User: The target is a methyl-accepting chemotaxis protein from Gammaproteobacteria, possibly just one domain of it, and the binder is a nanobody.

Target: MDEAIALIGQLNEQSRSIEAIVSTISAIADQTNLLALNAAIEAARAGEQGRGFAVVADEVRQLAARTSLSTDEIARVVQKNRELTARVTDDMAGVAGSAELGKQQIAGVDKLMSEIHQEADRVSQTVSALSI

Starting design: QVQLVESGGGLVQSGDSLRLSCTASGRISGIYLMGWYRQAPGKRRELVADITRSGSIYYADSVKGRFTISRDNTKDTVYLQMNSLKPEDTAVYYCNALGARTMDEYWGKGTQVTVSS

Co-folded model of the target and the binder:
Amino acid sequence: MDEAIALIGQLNEQSRSIEAIVSTISAIADQTNLLALNAAIEAARAGEQGRGFAVVADEVRQLAARTSLSTDEIARVVQKNRELTARVTDDMAGVAGSAELGKQQIAGVDKLMSEIHQEADRVSQTVSALSI
Amino acid sequence: QVQLVESGGGLVQSGDSLRLSCTASGRISGIYLMGWYRQAPGKRRELVADITRSGSIYYADSVKGRFTISRDNTKDTVYLQMNSLKPEDTAVYYCNALGARTMDEYWGKGTQVTVSS
Repeated sequence: MDEAIALIGQLNEQSRSIEAIVSTISAIADQTNLLALNAAIEAARAGEQGRGFAVVADEVRQLAARTSLSTDEIARVVQKNRELTARVTDDMAGVAGSAELGKQQIAGVDKLMSEIHQEADRVSQTVSALSI
Repeated sequence: QVQLVESGGGLVQSGDSLRLSCTASGRISGIYLMGWYRQAPGKRRELVADITRSGSIYYADSVKGRFTISRDNTKDTVYLQMNSLKPEDTAVYYCNALGARTMDEYWGKGTQVTVSS
């Protein structure tokens, strides 16, 4: 139980680290897209001499766009991981609650057994009194 | 500050259709993911469908082929078209969004969908 709770804590910390990395990569992709757009503009201003540079700038823009799409998918995975971790945490709390109820029920049975023992003693005394 | 507002819930008959919508209001600097969860009485909240900024879609197996999610990024709005509704679909449906800058989660207050047989 305690070991599993510690592992869940580690998973939460790892998820937060991944969130920060995803945010950073997304920001880099956005910045890369803007830089490539600016490069495409300058290539257009250079006319014929800029045609090869314009092709490269457009390729970089497309790469930045694909990077942004990939970070969106990673964000979905990270959110699903947070949800799974929350479910496991809730399940563990439920198990702890069920264990406490079981302990209370066992204590109730122990009390009942004590009462049965007392009744058996009374019966034994009654039977002994009848033998004479 | 940021609010998700659901609409389109109601009471319908088995086999009917409903369309839910959810709009993010307030200042959100982009949203990675928007989606729908549902919670039936006595059950866990479960993911129904979600959609990324780029249009990548996930559906829970229980709703595939019957529900369609779509998104309008210019309005920060997500839609859930629910066809061939079953009594098992009865739940409170919650809108969910994941913010792009901080990956903060936002939740709506929920809208009730009741499907009678």

How does this nanobody sit on the target?

Model: It has no reliable placement, so no starting contacts can be assigned. All structures and outcomes here come from computed models rather than measurements. Residues are numbered sequentially along each chain, not by an antibody scheme. Each design is built on and compared with the template, meaning the best design so far.

User: What does R53->L in the nanobody's CDR2 do?

Model: It ranks lower, so the starting design remains the template. A positive side chain becomes hydrophobic, but neither version has a dependable pose, and contacts cannot explain the drop.

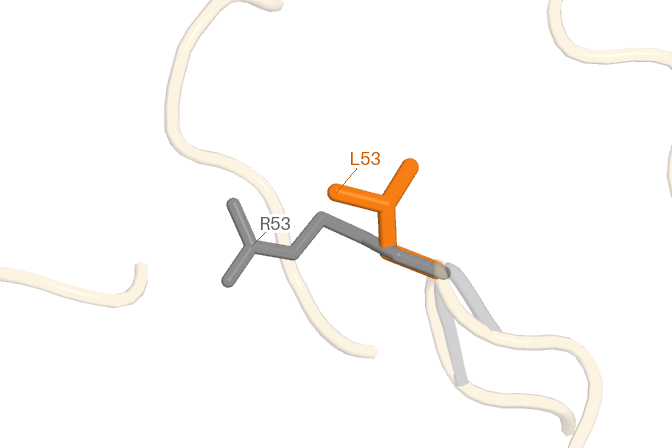
R53->L is shown with the old binder laid onto the new pose, old side chain gray and new orange; target residues, blue in close-ups, are too distant to draw. Only one of the repeated predictions is pictured each time, with dashes for its possible hydrogen bonds; some don't hold up in repeat predictions, and the text doesn't count them.

User: What about A100->K + E105->Q in CDR3?

Model: The modelled interface improves, and this becomes the template. A defined pose emerges, with binder K100 forming a salt bridge to target D30 and binder Q105 hydrogen bonding to target Q79. Adding a positive charge and removing a negative one plausibly suits this acid-rich surface, though neither mutation is isolated.

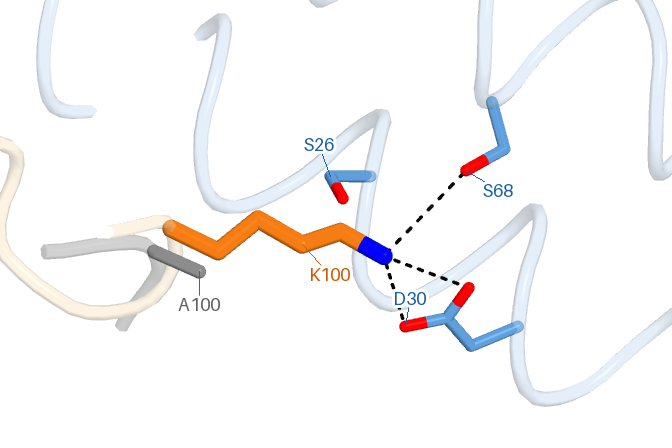
A100->K is shown with target S26, D30 and S68.

User: How does D50->G + S54->N in CDR2 fare?

Model: It is predicted to bind far worse, and its placement becomes uncertain. Binder D50 rests against target R76 in a salt bridge, whereas binder S54 only grazes target L69 and E73. Losing the charge pair is the likelier cause.

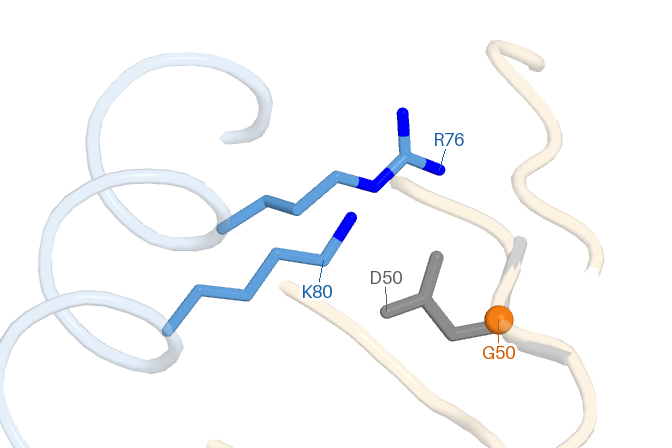
D50->G, laid onto the earlier design's pose, appears with target R76 and K80.

User: And I51->V + T52->V, in the same loop?

Model: This design ranks far lower, with no trustworthy pose. In the template, binder I51 hardly reaches target R76, while binder T52 lies against target D72. Valine keeps threonine's shape but swaps its hydroxyl for a methyl, which may suit an acidic neighbour poorly.

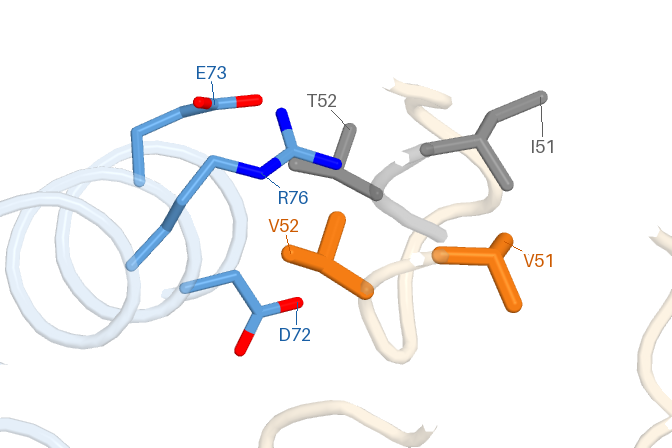
I51->V + T52->V is drawn with target D72, E73 and R76.

User: What happens with K100->Y?

Model: It is expected to reduce affinity sharply. The salt bridge to target D30 goes, and the nanobody no longer docks convincingly. This particular template may depend on that charge to hold CDR3 in place.

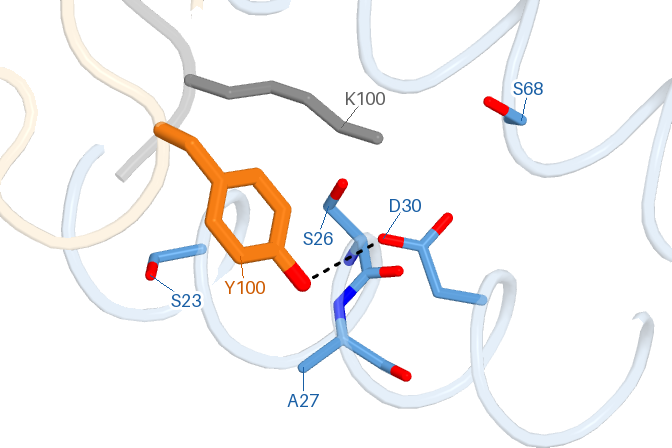
K100->Y is shown near target S23, S26, A27 and D30.

User: What about L33->V + R53->Q, spanning CDR1 and CDR2?

Model: The modelled interface deteriorates badly, leaving no clear pose. Template L33 presses on target R76. Binder R53 forms a salt bridge with target D72, hydrogen bonds to target S68 and lies against target L69. Neutral glutamine cannot keep that bridge, a plausible but unisolated cause.

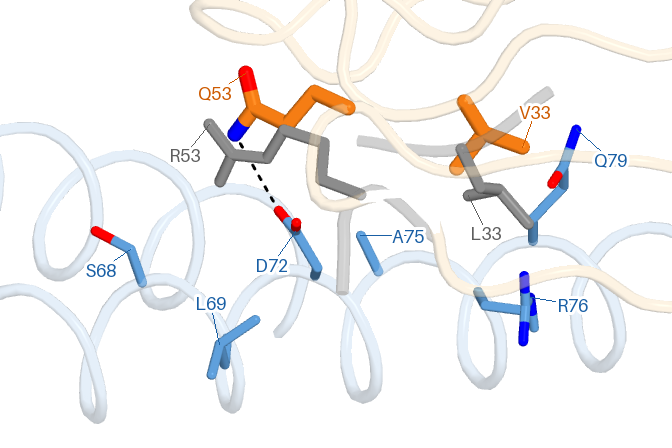
L33->V + R53->Q appears with target S68, L69, D72 and R76.

User: How about I57->D + Q105->Y?

Model: The pair is expected to hurt greatly, and the pose is unresolved. Binder I57 only brushes target R76, but binder Q105 hydrogen bonds to target Q79. A bulky ring may not reproduce that amide contact, although the new acid could also contribute.

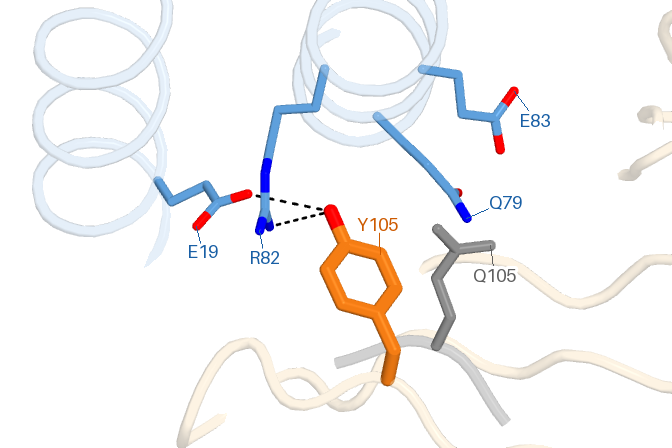
Q105->Y is shown with target E19, Q79, R82 and E83.

User: What does M103->F in CDR3 do?

Model: It is predicted to bind better and joins the template. Methionine contacts target E19, A75 and V78; phenylalanine keeps these and also reaches target V22. The rigid ring probably fills this largely nonpolar helical patch more fully. Elsewhere, binder R53 gains a backbone hydrogen bond to target D72.

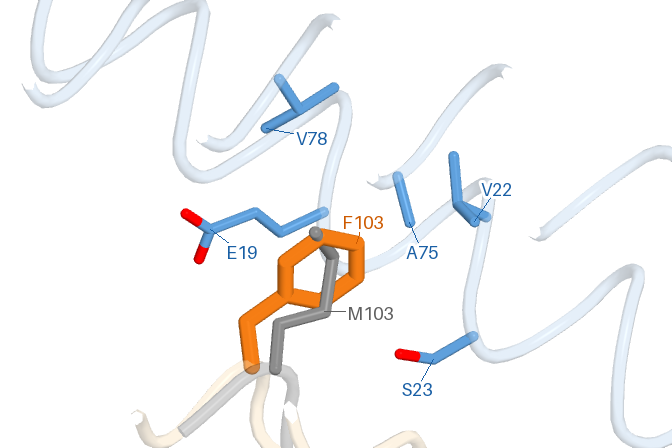
M103->F is drawn among target E19, V22, A75 and V78.

User: And L33->V + K100->Y?

Model: This design ranks far higher, and both mutations carry forward. Binder V33 keeps leucine's contact with target R76. Binder Y100 gives up lysine's salt bridge to target D30 and backbone bond to target S23. Instead it lies against target S26 and hydrogen bonds to that residue's backbone and to D30.

Binder R53 now bridges to target D30, binder Y32 hydrogen bonds to target S26, and the backbone of binder S54 bonds to target D72. Y32 leaves target V22 and T71, and R53 releases the backbone of target S68. Both mutations appear in earlier designs that rank far lower, so context matters: V33, F103 or both may permit an arrangement in which R53 takes over lysine's charge pairing.

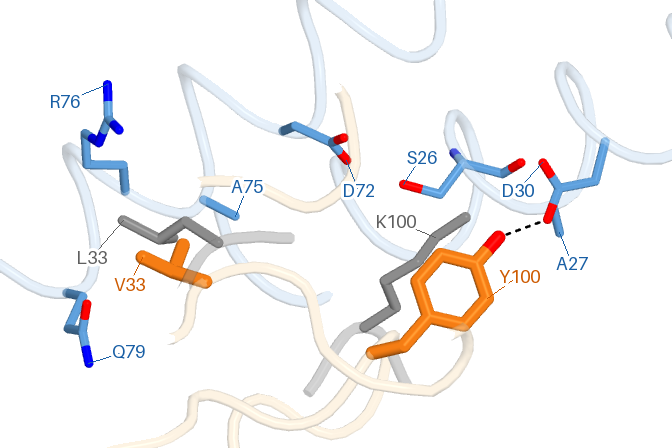
L33->V + K100->Y is shown with target S26, D30, D72 and R76.

User: What comes of I57->L + R101->D?

Model: Predicted binding is much worse. Binder position 57 still just skims target R76. Binder R101 hydrogen bonds to target S23 and rests on it and target A27, while aspartate scarcely reaches S23. Binder Y32 also loses its bond to target S26, and binder R53 its bridge to target D30. A short acid probably lacks the reach and charge for this site.

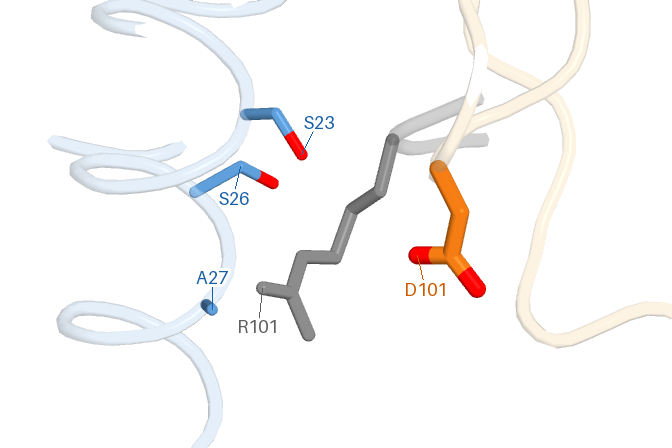
R101->D appears with target S23, S26 and A27.

User: And I57->T + R101->D?

Model: This also ranks far lower, now without a credible pose. It replaces the same marginal contact with target R76 and the same arginine beside target S23 and A27. The shared R101->D is the natural suspect, though it never appears alone.

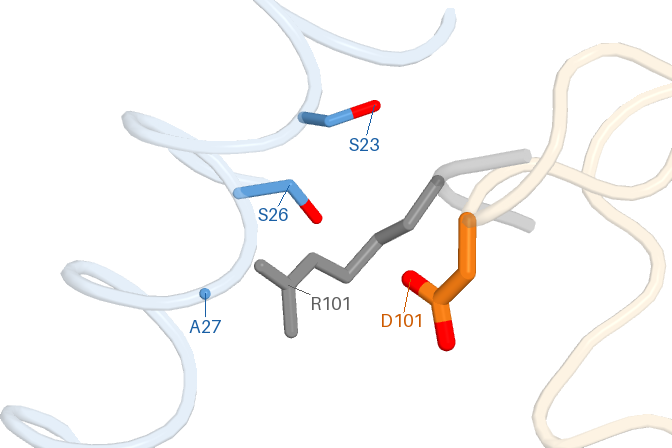
R101->D in this design is drawn beside target S23, S26 and A27.

User: How does Y58->F + Y100->L do?

Model: The modelled interface deteriorates markedly. Binder position 58 stays peripheral, but binder L100 only grazes target S26 and D30, where tyrosine makes hydrogen bonds. Binder Y32 and R101 lose hydrogen bonds too, and new contacts, including those from binder L47 and D50 to target K80, do not compensate. Position 100 seems to benefit from a polar tip.

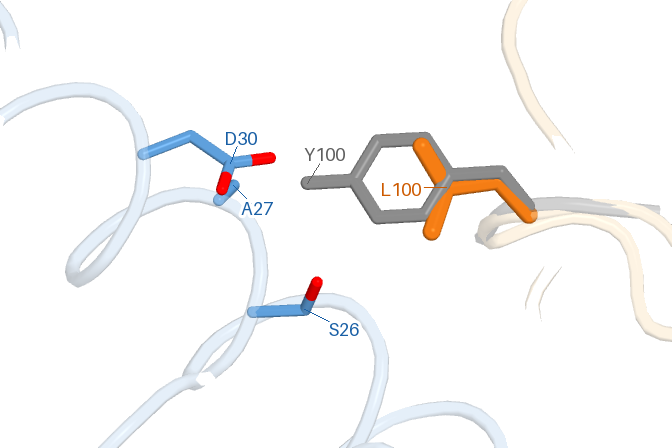
Y100->L is shown with target S26, A27 and D30.

User: What about Y32->N + F103->T?

Model: A large loss of affinity is expected, and no firm placement remains. Binder Y32 contacts target S26, D72 and A75, while binder F103 covers the patch around target V22 and V78. Small polar side chains probably cannot fill the space of either ring.

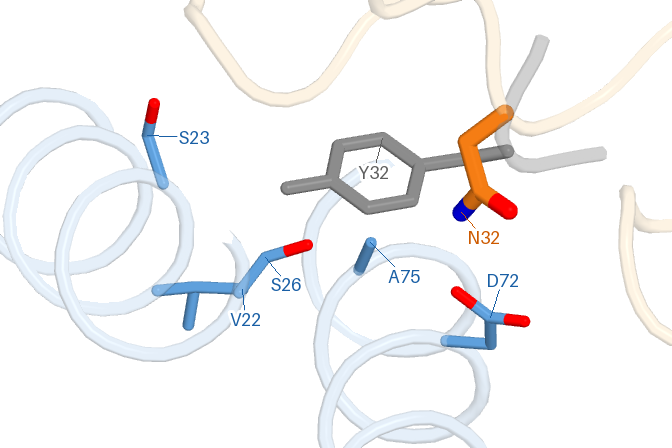
Y32->N appears with target V22, S26, D72 and A75.

User: What does S56->W in CDR2 do?

Model: It ranks far below the template and cannot be placed reliably. Binder S56 hydrogen bonds to target E73 and R76. Tryptophan removes the hydroxyl and adds a large double ring that may fit poorly beside these charged residues.

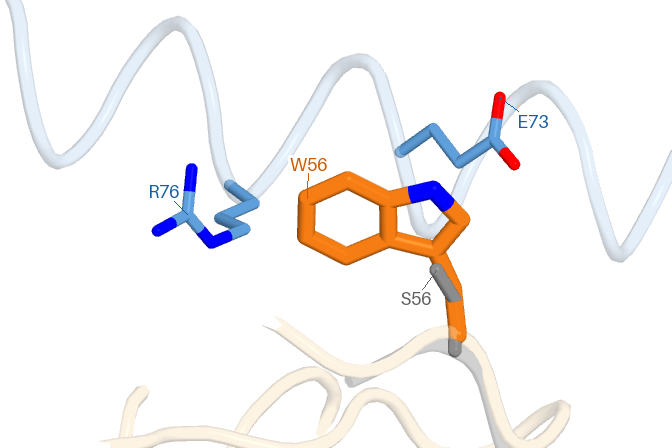
S56->W is drawn with target E73 and R76.

User: And D50->Q + Y100->K?

Model: This is predicted to bind far worse, with an uncertain pose. Binder D50's salt bridge to target R76 is removed, as are tyrosine's contacts with target S26 and D30. Lysine supports a pose in earlier templates, so suspicion falls on losing D50, although both mutations may matter.

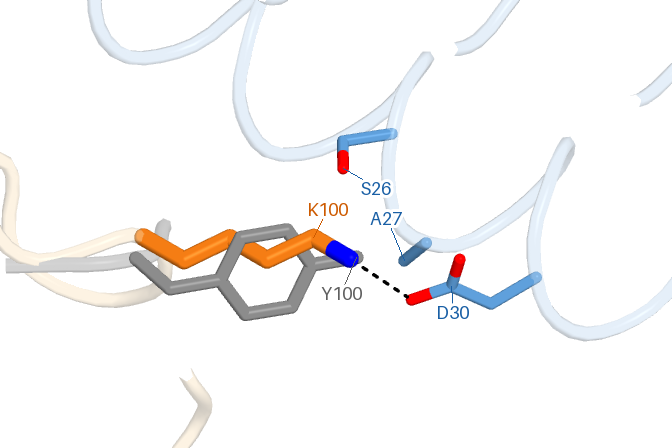
Y100->K is shown beside target S26, A27 and D30.

User: What about Y32->N by itself?

Model: Even alone, it is expected to hurt severely. Asparagine still touches target D72 but loses the hydrogen bond to target S26 and the packing against S26 and A75. Binder R101 takes over from binder R53 in pairing with target D30, and binder S54 loses its backbone bond to target D72. The ring appears to organize its neighbours as well as making its own contacts.

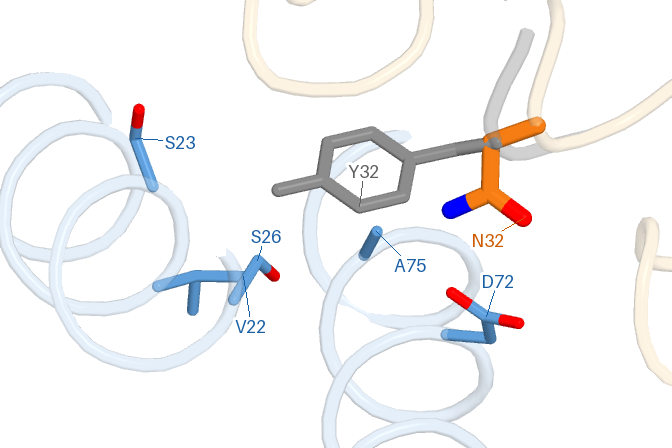
The single mutation Y32->N is drawn with target V22, S23, S26, D72 and A75.

User: How does R53->Y + Y100->G fare?

Model: It ranks much lower and has no settled pose. Binder R53 forms salt bridges with target D30 and D72, and binder Y100 bonds to target S26 and D30. Tyrosine has no charge and glycine no side chain, so D30 probably loses both partners.

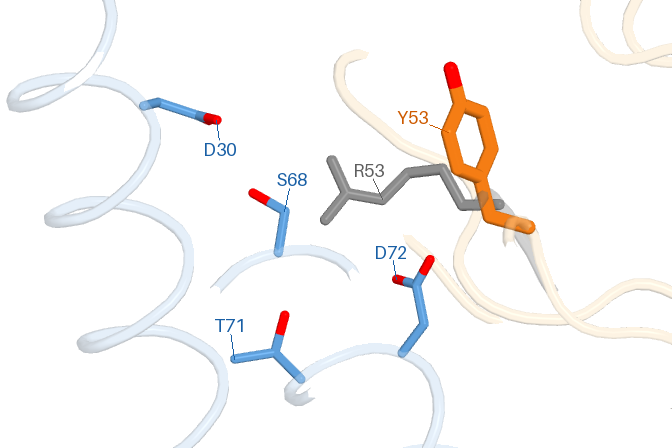
R53->Y appears with target D30, S68, T71 and D72.

User: What happens with I51->Y + S56->Y?

Model: Predicted binding is about the same, so the template stays. Binder Y51 makes no consistent target contact. Binder Y56 leans on target E73 in place of serine's hydrogen bonds to target E73 and R76. Meanwhile, binder Y37 gains a hydrogen bond and binder D50 a salt bridge to target K80, perhaps offsetting the loss. Bulk at position 56 is therefore tolerable in some settings.

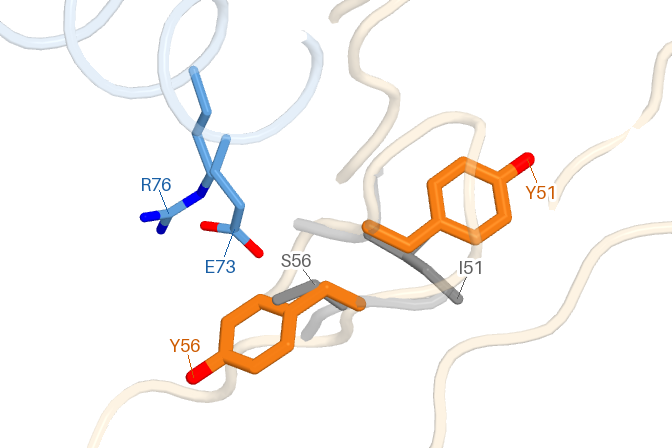
I51->Y + S56->Y is shown with target E73 and R76.

User: Which design is best overall?

Model: It carries L33->V + A100->Y + M103->F + E105->Q relative to the start. It ranks far higher than the starting design, and its modelled interface is moderately confident.

Its sequence is: QVQLVESGGGLVQSGDSLRLSCTASGRISGIYVMGWYRQAPGKRRELVADITRSGSIYYADSVKGRFTISRDNTKDTVYLQMNSLKPEDTAVYYCNALGYRTFDQYWGKGTQVTVSS

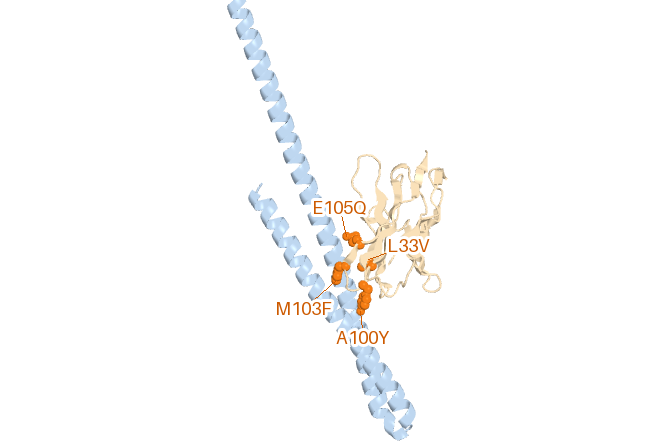
The whole complex shows the target in pale blue and the binder in pale orange, with side chains that differ from the start as orange spheres.

User: What does this target want from a binder?

Model: The predictions favor aromatic rings against its helices, supported by matched charges. Binder Y32, spanning target S26, D72 and A75, and binder F103, covering target E19, V22, A75 and V78, have the clearest support from single mutations. Binder Y100 suits target S26 and D30, but is favored only in designs that also carry V33 and F103.

Mostly from paired mutations, the predictions also favor an acid at binder position 50 for target R76, and arginine at binder position 53 for target D30 and D72. The long binder R101 reaches target S23 and A27, and the amide of binder Q105 meets target Q79. Small polar residues at binder positions 52, 54 and 56 fit around target D72, E73 and R76, though 56 accepts tyrosine alongside Y51.

The changes to avoid, by these predictions, are shrinking the binder's interface rings, neutralizing D50 or R53, and placing an acid at 101 or tryptophan at 56.